The target was an LSM domain-containing protein from Aeromonas.

Target sequence, possibly a single domain: MASEHEIRSMIGKRVMLEKKSGAKFFGTLLSFQKERNRVTLGNLTIINKSGGITSTTEKRYFNADSKITPEIA

Starting nanobody, numbered sequentially along the chain: QVQLQESGGGLVQPGGSLRLSCIASGRTSNIEIMGWFRQVPGKERTFVSGIIWRSGFAYYVNSVKGRFTISRDRAKNTVYLQMNSLKPEDTAVYYCAAFDKSLNKQYWGQGTQVTVSS

Backbone model:
């Protein structure tokens, strides 16, 4: 899991967030709300656990404890 | 409006290797992701690996991590899947897929058979 400093370093960048279900969310990390243990992603491309792909312009909130990796190293 | 053409499937022994290729043609400018799925007769098509077209970020289903490597050549509009240490459970028809983000649409190739048999 990414530290607070690692999460903050990714704000404004494209990231991959993975849920325990195996679903993957590629989006722009818009913000981190430490007090709510929350990250906000936008401009998402979503890959469900069976491999179906869709996209949305709607922002979504995720638990900051999720596995979050920068898309570009 | 995107056509995908797979190649590289075949018959190999357990432990062997194959390299699949998939060429995309048509309206390819908005493809965000290309990838590979596989299907065993009578079962649903399942995800294998994908690659973000612009960045080269690769991701995999857990069962193939360390054995399969996805890559792309943007100049040739081609995605590759290097399959090493093949197992009988990798036997399937492998389909190339491409996702157009602007149309929110996924395209499929016709598939190529991979058979791993002793």

Every structure and binding effect described here was computed, not measured.

Ser55Lys + Asn104Tyr + Gln106Phe, computed against the starting nanobody, was strongly negative for binding. The binder's Ser55 had hydrogen-bonded to target Glu71, its Asn104 to target Thr54 and Ser55, and its Gln106 to the backbone of target Ile53. The bulkier variant could not be placed reliably on the target, and no single replacement could be blamed.

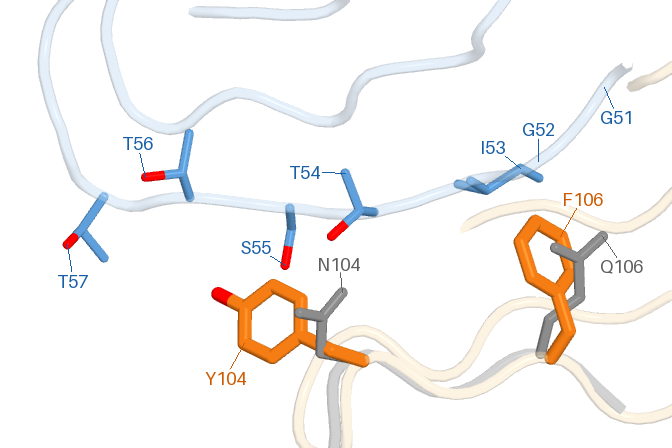
Gln106Phe and Asn104Tyr, overlaid on the earlier pose by target Ile53, Thr54 and Ser55, with old side chains gray, new ones orange and target residues blue. The close-ups each come from a single predicted structure, whose polar contacts are dashed; some don't hold up in repeat predictions, and the text doesn't count them.

Ile52Met + Phe99Asp + Lys101Pro versus the incumbent gave the incumbent a large predicted advantage. No dependable pose emerged. In CDR3, Phe99 had covered target Thr45, Ile53, Thr54 and Ser55, and Lys101 had hydrogen-bonded to Thr45. Burying a charge in place of the ring or kinking the loop with proline could have disrupted that fit.

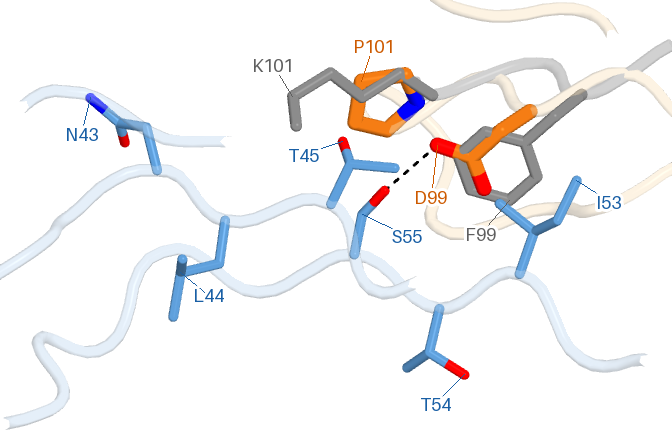
Phe99Asp and Lys101Pro near target Thr45, Ile53, Thr54 and Ser55.

With Ile52Met alone swapped in, the nanobody ended up a stronger predicted binder, and this variant became the incumbent. The CDR2 side chain lay against target Phe26 and Glu71 both before and after, so the contacts did not explain the gain. Flexible, unbranched methionine may have fitted the aromatic ring more comfortably.

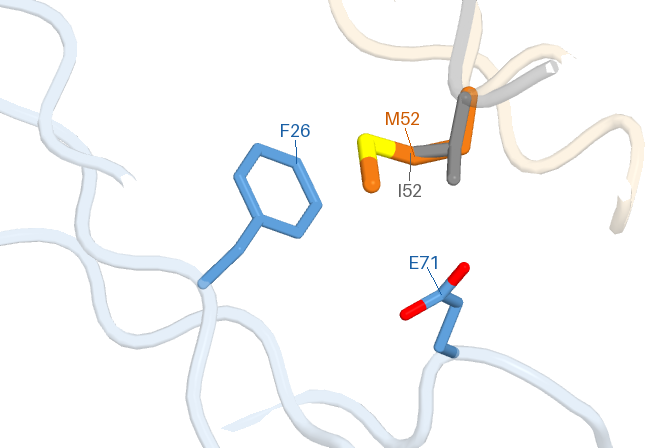
Ile52Met beside target Phe26 and Glu71.

When Phe99Tyr was introduced, predicted binding improved, and the replacement was kept. The ring left target Thr45 but stayed on Ile53 and Thr54, and the residue now hydrogen-bonded to the backbone and side chain of target Ser55. The binder's Asn104 gave up its bond to that side chain. Tyrosine probably suited this partly polar strand by adding a hydroxyl while preserving aromatic packing.

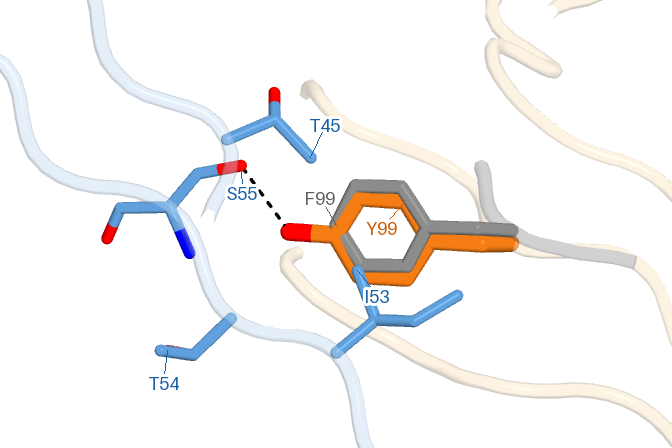
Phe99Tyr beside target Thr45, Ile53, Thr54 and Ser55.

After Ser55Lys + Tyr59Leu + Gln106Val, the complex was predicted to form far less readily. The binder's Lys55 rested on target Ala73, and the serine's hydrogen bond to Glu71 was gone. Leu59 kept target Lys24 but traded Ile47 for Met16 and Phe26, while Val106 made firmer contact with target Ile53. Framework Phe47 also changed partners, suggesting that the whole binder had shifted.

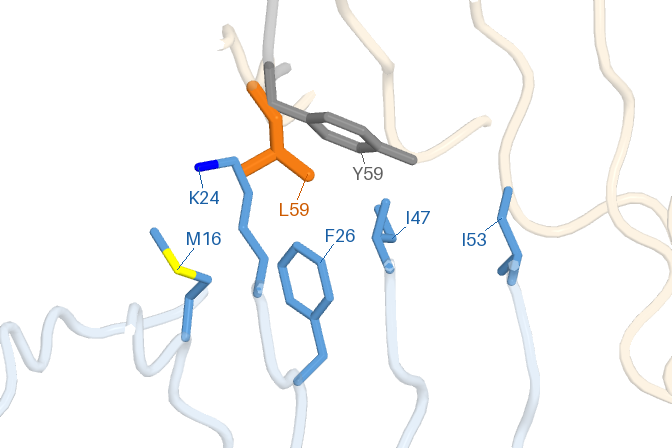
Tyr59Leu among target Met16, Lys24, Phe26 and Ile47.

The reversion Met52Ile, computed against the incumbent, was negative for binding. Isoleucine still touched target Phe26 and Glu71, although the binder's Lys101 lost its hydrogen bond to target Thr45. The preference for methionine therefore held with Tyr99 present, perhaps for reasons of shape.

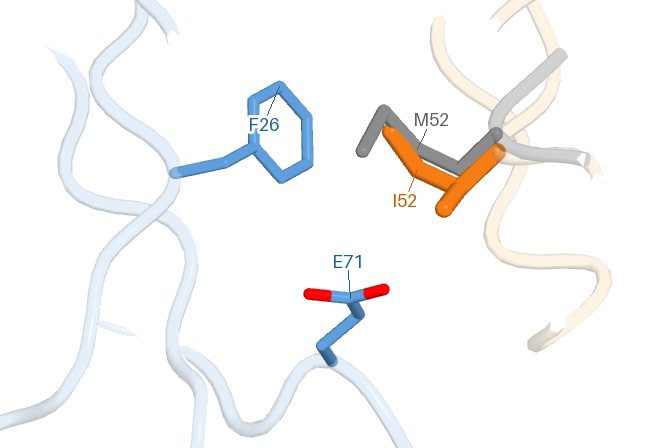
Met52Ile beside target Phe26 and Glu71.

Ser55Phe + Phe57Ile + Lys101Gln versus the incumbent left the incumbent far ahead in predicted binding. The variant's position on the target was uncertain. It had lost the binder's serine hydroxyl at target Glu71, the ring spanning target Met16, Phe26 and Glu71, and the lysine that reached target Thr45. Any of these might have mattered.

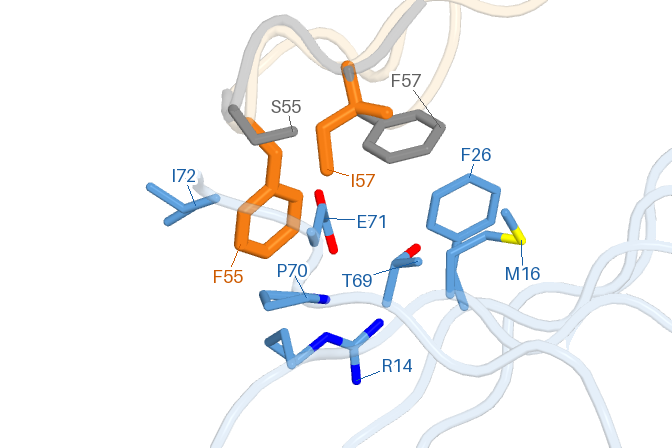
Ser55Phe and Phe57Ile, overlaid on the earlier pose near target Met16, Phe26 and Glu71.

Swapping in Tyr99Ile made a much weaker predicted binder, with no trustworthy pose. Isoleucine offered neither a flat ring for target Ile53 and Thr54 nor a hydroxyl for target Ser55. Since phenylalanine had supported a pose here, the position seemed to need aromatic size and shape as well as hydrophobicity.

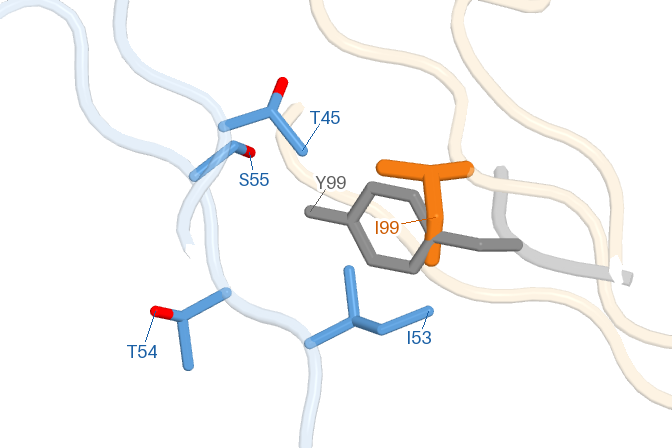
Tyr99Ile near target Thr45, Ile53, Thr54 and Ser55.

When Met52Lys + Ser55Ala + Tyr99Phe was introduced, predicted binding was greatly weakened. The binder's Lys52 formed a salt bridge with target Glu71 but also sat near the like charge of target Arg14. Ala55 lost the hydrogen bond to Glu71 and only grazed target Ile72, and Phe99 packed without bonding to target Ser55. The new salt bridge apparently could not offset the other changes.

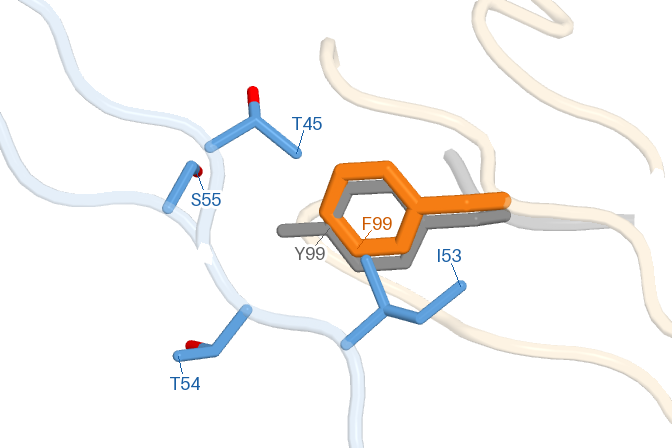
Tyr99Phe against target Thr45, Ile53, Thr54 and Ser55.

With Ser55Arg, the complex was expected to form much less readily, and no convincing pose was found. Arginine might have paired with target Glu71, as the serine had done by hydrogen bonding, but it was far longer and brought positive charge toward target Arg14. Crowding or repulsion could have outweighed that attraction.

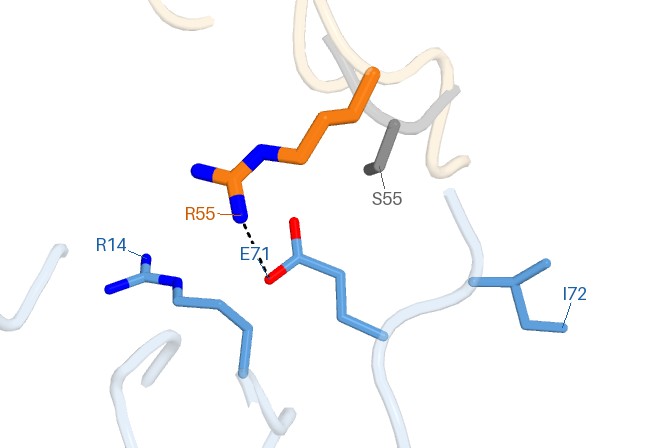
Ser55Arg near target Arg14, Glu71 and Ile72.

Glu32Gln + Tyr99Phe + Lys101Ala, computed against the incumbent, was strongly negative for binding. In CDR1, Gln32 kept the glutamate's hydrogen bond and packing at target Thr45. Phe99 again lacked the bonds to target Ser55, while Ala101 lost its bond to Thr45 and scarcely reached the target. Ending the close approach of binder Lys101 to target Arg14 did not rescue the combination.

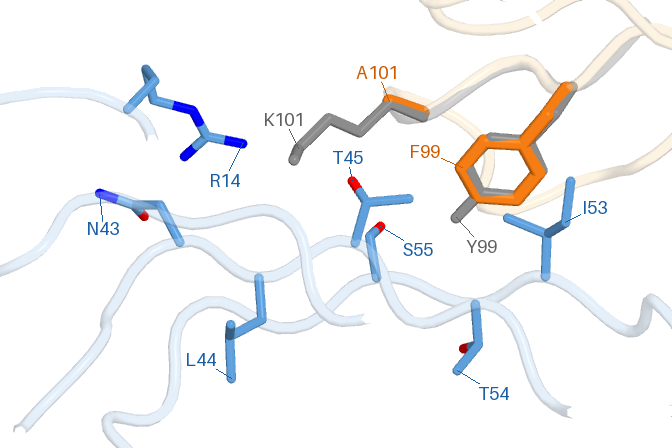
Tyr99Phe and Lys101Ala near target Arg14, Thr45, Ile53 and Ser55.

Ile33Val + Met52Ile + Ser55Thr versus the incumbent gave the incumbent a wide predicted lead. The binder's Val33 kept target Ile53 but lost Ile47, and its Ile52 retained only target Phe26. Thr55, despite its hydroxyl, lay against target Ile72 with no bond to Glu71. Binder Lys101 and Asn104 also lost hydrogen bonds, to target Thr45 and Thr54 respectively, so these conservative replacements seemed to unsettle CDR3 too.

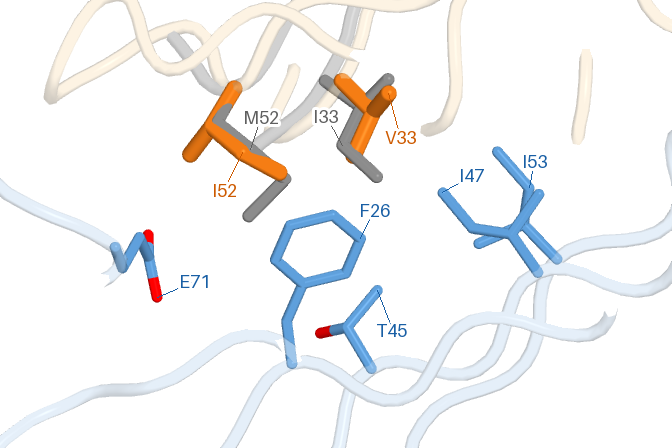
Ile33Val and Met52Ile near target Phe26, Ile47, Ile53 and Glu71.

With Tyr59Pro swapped in, the nanobody ended up a far weaker predicted binder. The tyrosine had rested on target Lys24 and Ile47, whereas proline touched Met16 and Phe26. Binder Ile33 came off target Ile53, and binder Phe47 moved from target Gly51 to Lys24. Losing the large ring, perhaps along with backbone strain, appeared to reseat the nanobody.

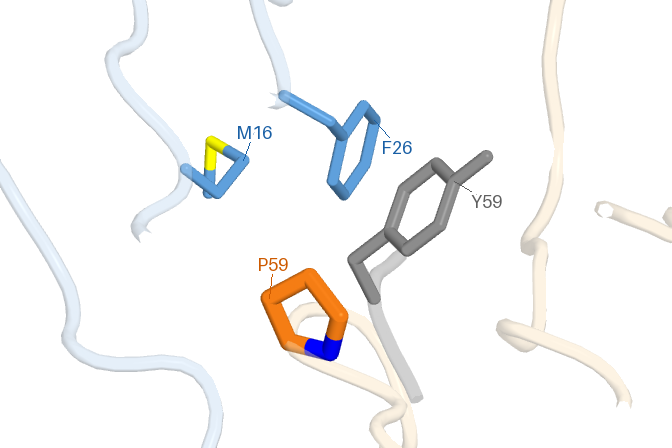
Tyr59Pro by target Met16 and Phe26, with the old binder overlaid on the new pose.

When Glu32Lys was introduced, predicted binding was weakened. The glutamate had hydrogen-bonded to and packed against target Thr45, while lysine found no lasting partner. Binder Lys101 also drew away from target Thr45 and Arg14. The charge reversal was plausibly unwelcome near Arg14, which had formed a salt bridge with Glu32 in the starting complex.

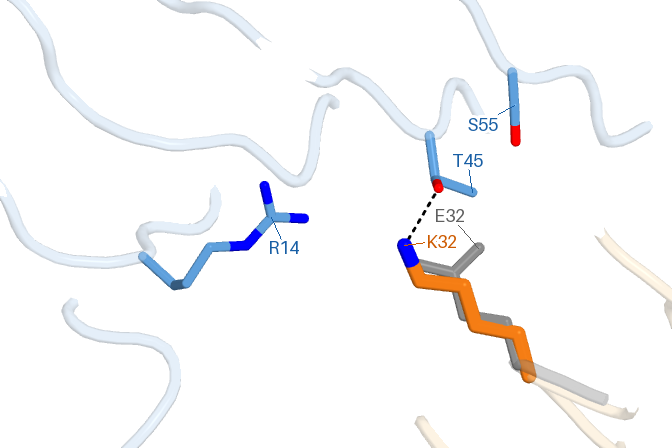
Glu32Lys near target Arg14, Thr45 and Ser55.

After Ile33Val + Phe57Tyr + Asn104Asp, the complex was predicted to form more readily, and all these replacements were carried forward. The binder's Val33 held target Ile53 but not Ile47, and its Tyr57 covered target Met16, Phe26 and Glu71 as phenylalanine had. Asp104 kept the hydrogen bond to target Thr54 but not to the backbone of target Ser55. Binder Met52 left target Glu71, and binder Lys101 lost its bond to target Thr45. These contacts did not explain the gain, and no replacement could be credited alone.

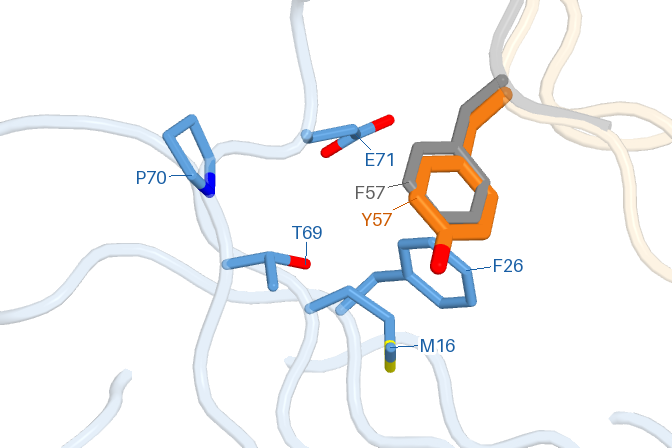
Phe57Tyr against target Met16, Phe26 and Glu71.

Tyr59Lys + Tyr99Asn + Asp104His, computed against the new incumbent, was strongly negative for binding and yielded no reliable pose. The variant removed the rings on target Ile47 and Ile53, along with the aspartate bonded to target Thr54. The binder's Lys59 may also have been repelled by target Lys24.

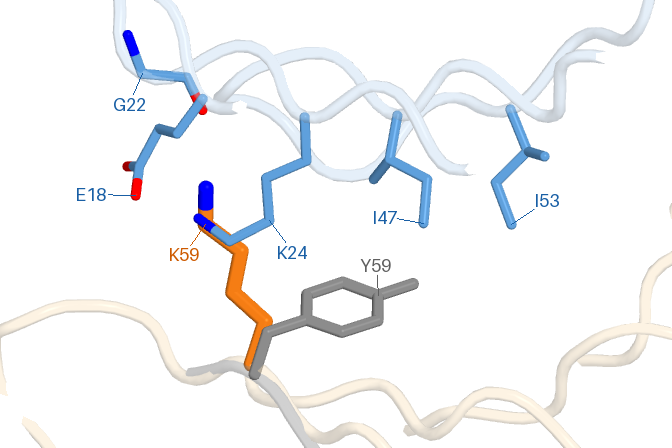
Tyr59Lys, overlaid on the earlier pose near target Lys24 and Ile47.

The best design overall carried Ile33Val + Ile52Met + Phe57Tyr + Phe99Tyr + Asn104Asp. It had a confidently modelled interface and was predicted to bind far better than the starting nanobody.

Final sequence: QVQLQESGGGLVQPGGSLRLSCIASGRTSNIEVMGWFRQVPGKERTFVSGIMWRSGYAYYVNSVKGRFTISRDRAKNTVYLQMNSLKPEDTAVYYCAAYDKSLDKQYWGQGTQVTVSS

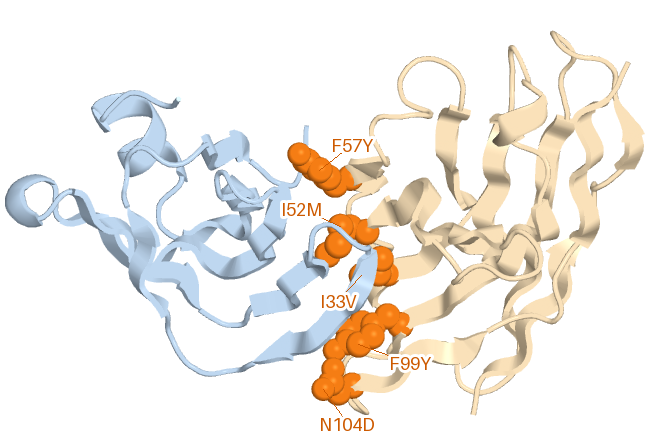
The final complex, with the target pale blue, the binder pale orange and side chains that differ from the start as orange spheres.

The predictions favored aromatic and hydrophobic cover of the target's strands, edged with hydrogen bonds. Along target Ile53 to Ser55, binder position 99 did best as tyrosine, with phenylalanine behind it and isoleucine far behind. Around target Phe26, methionine was preferred to isoleucine at binder position 52, beside a ring at 57. Binder Tyr59 covered target Lys24 and Ile47, and Val33 sufficed against target Ile53.

Among the binder's polar residues, the predictions favored small Ser55 facing target Glu71 and Glu32 at target Thr45, and they accommodated Asp104 at target Thr54. Every variant that replaced binder Ser55 or Tyr59 fared far worse, although only Ser55Arg and Tyr59Pro were tested alone. The changes to avoid were removing the rings at binder positions 59 and 99 and putting long, positively charged side chains at 32 or 55, near target Arg14.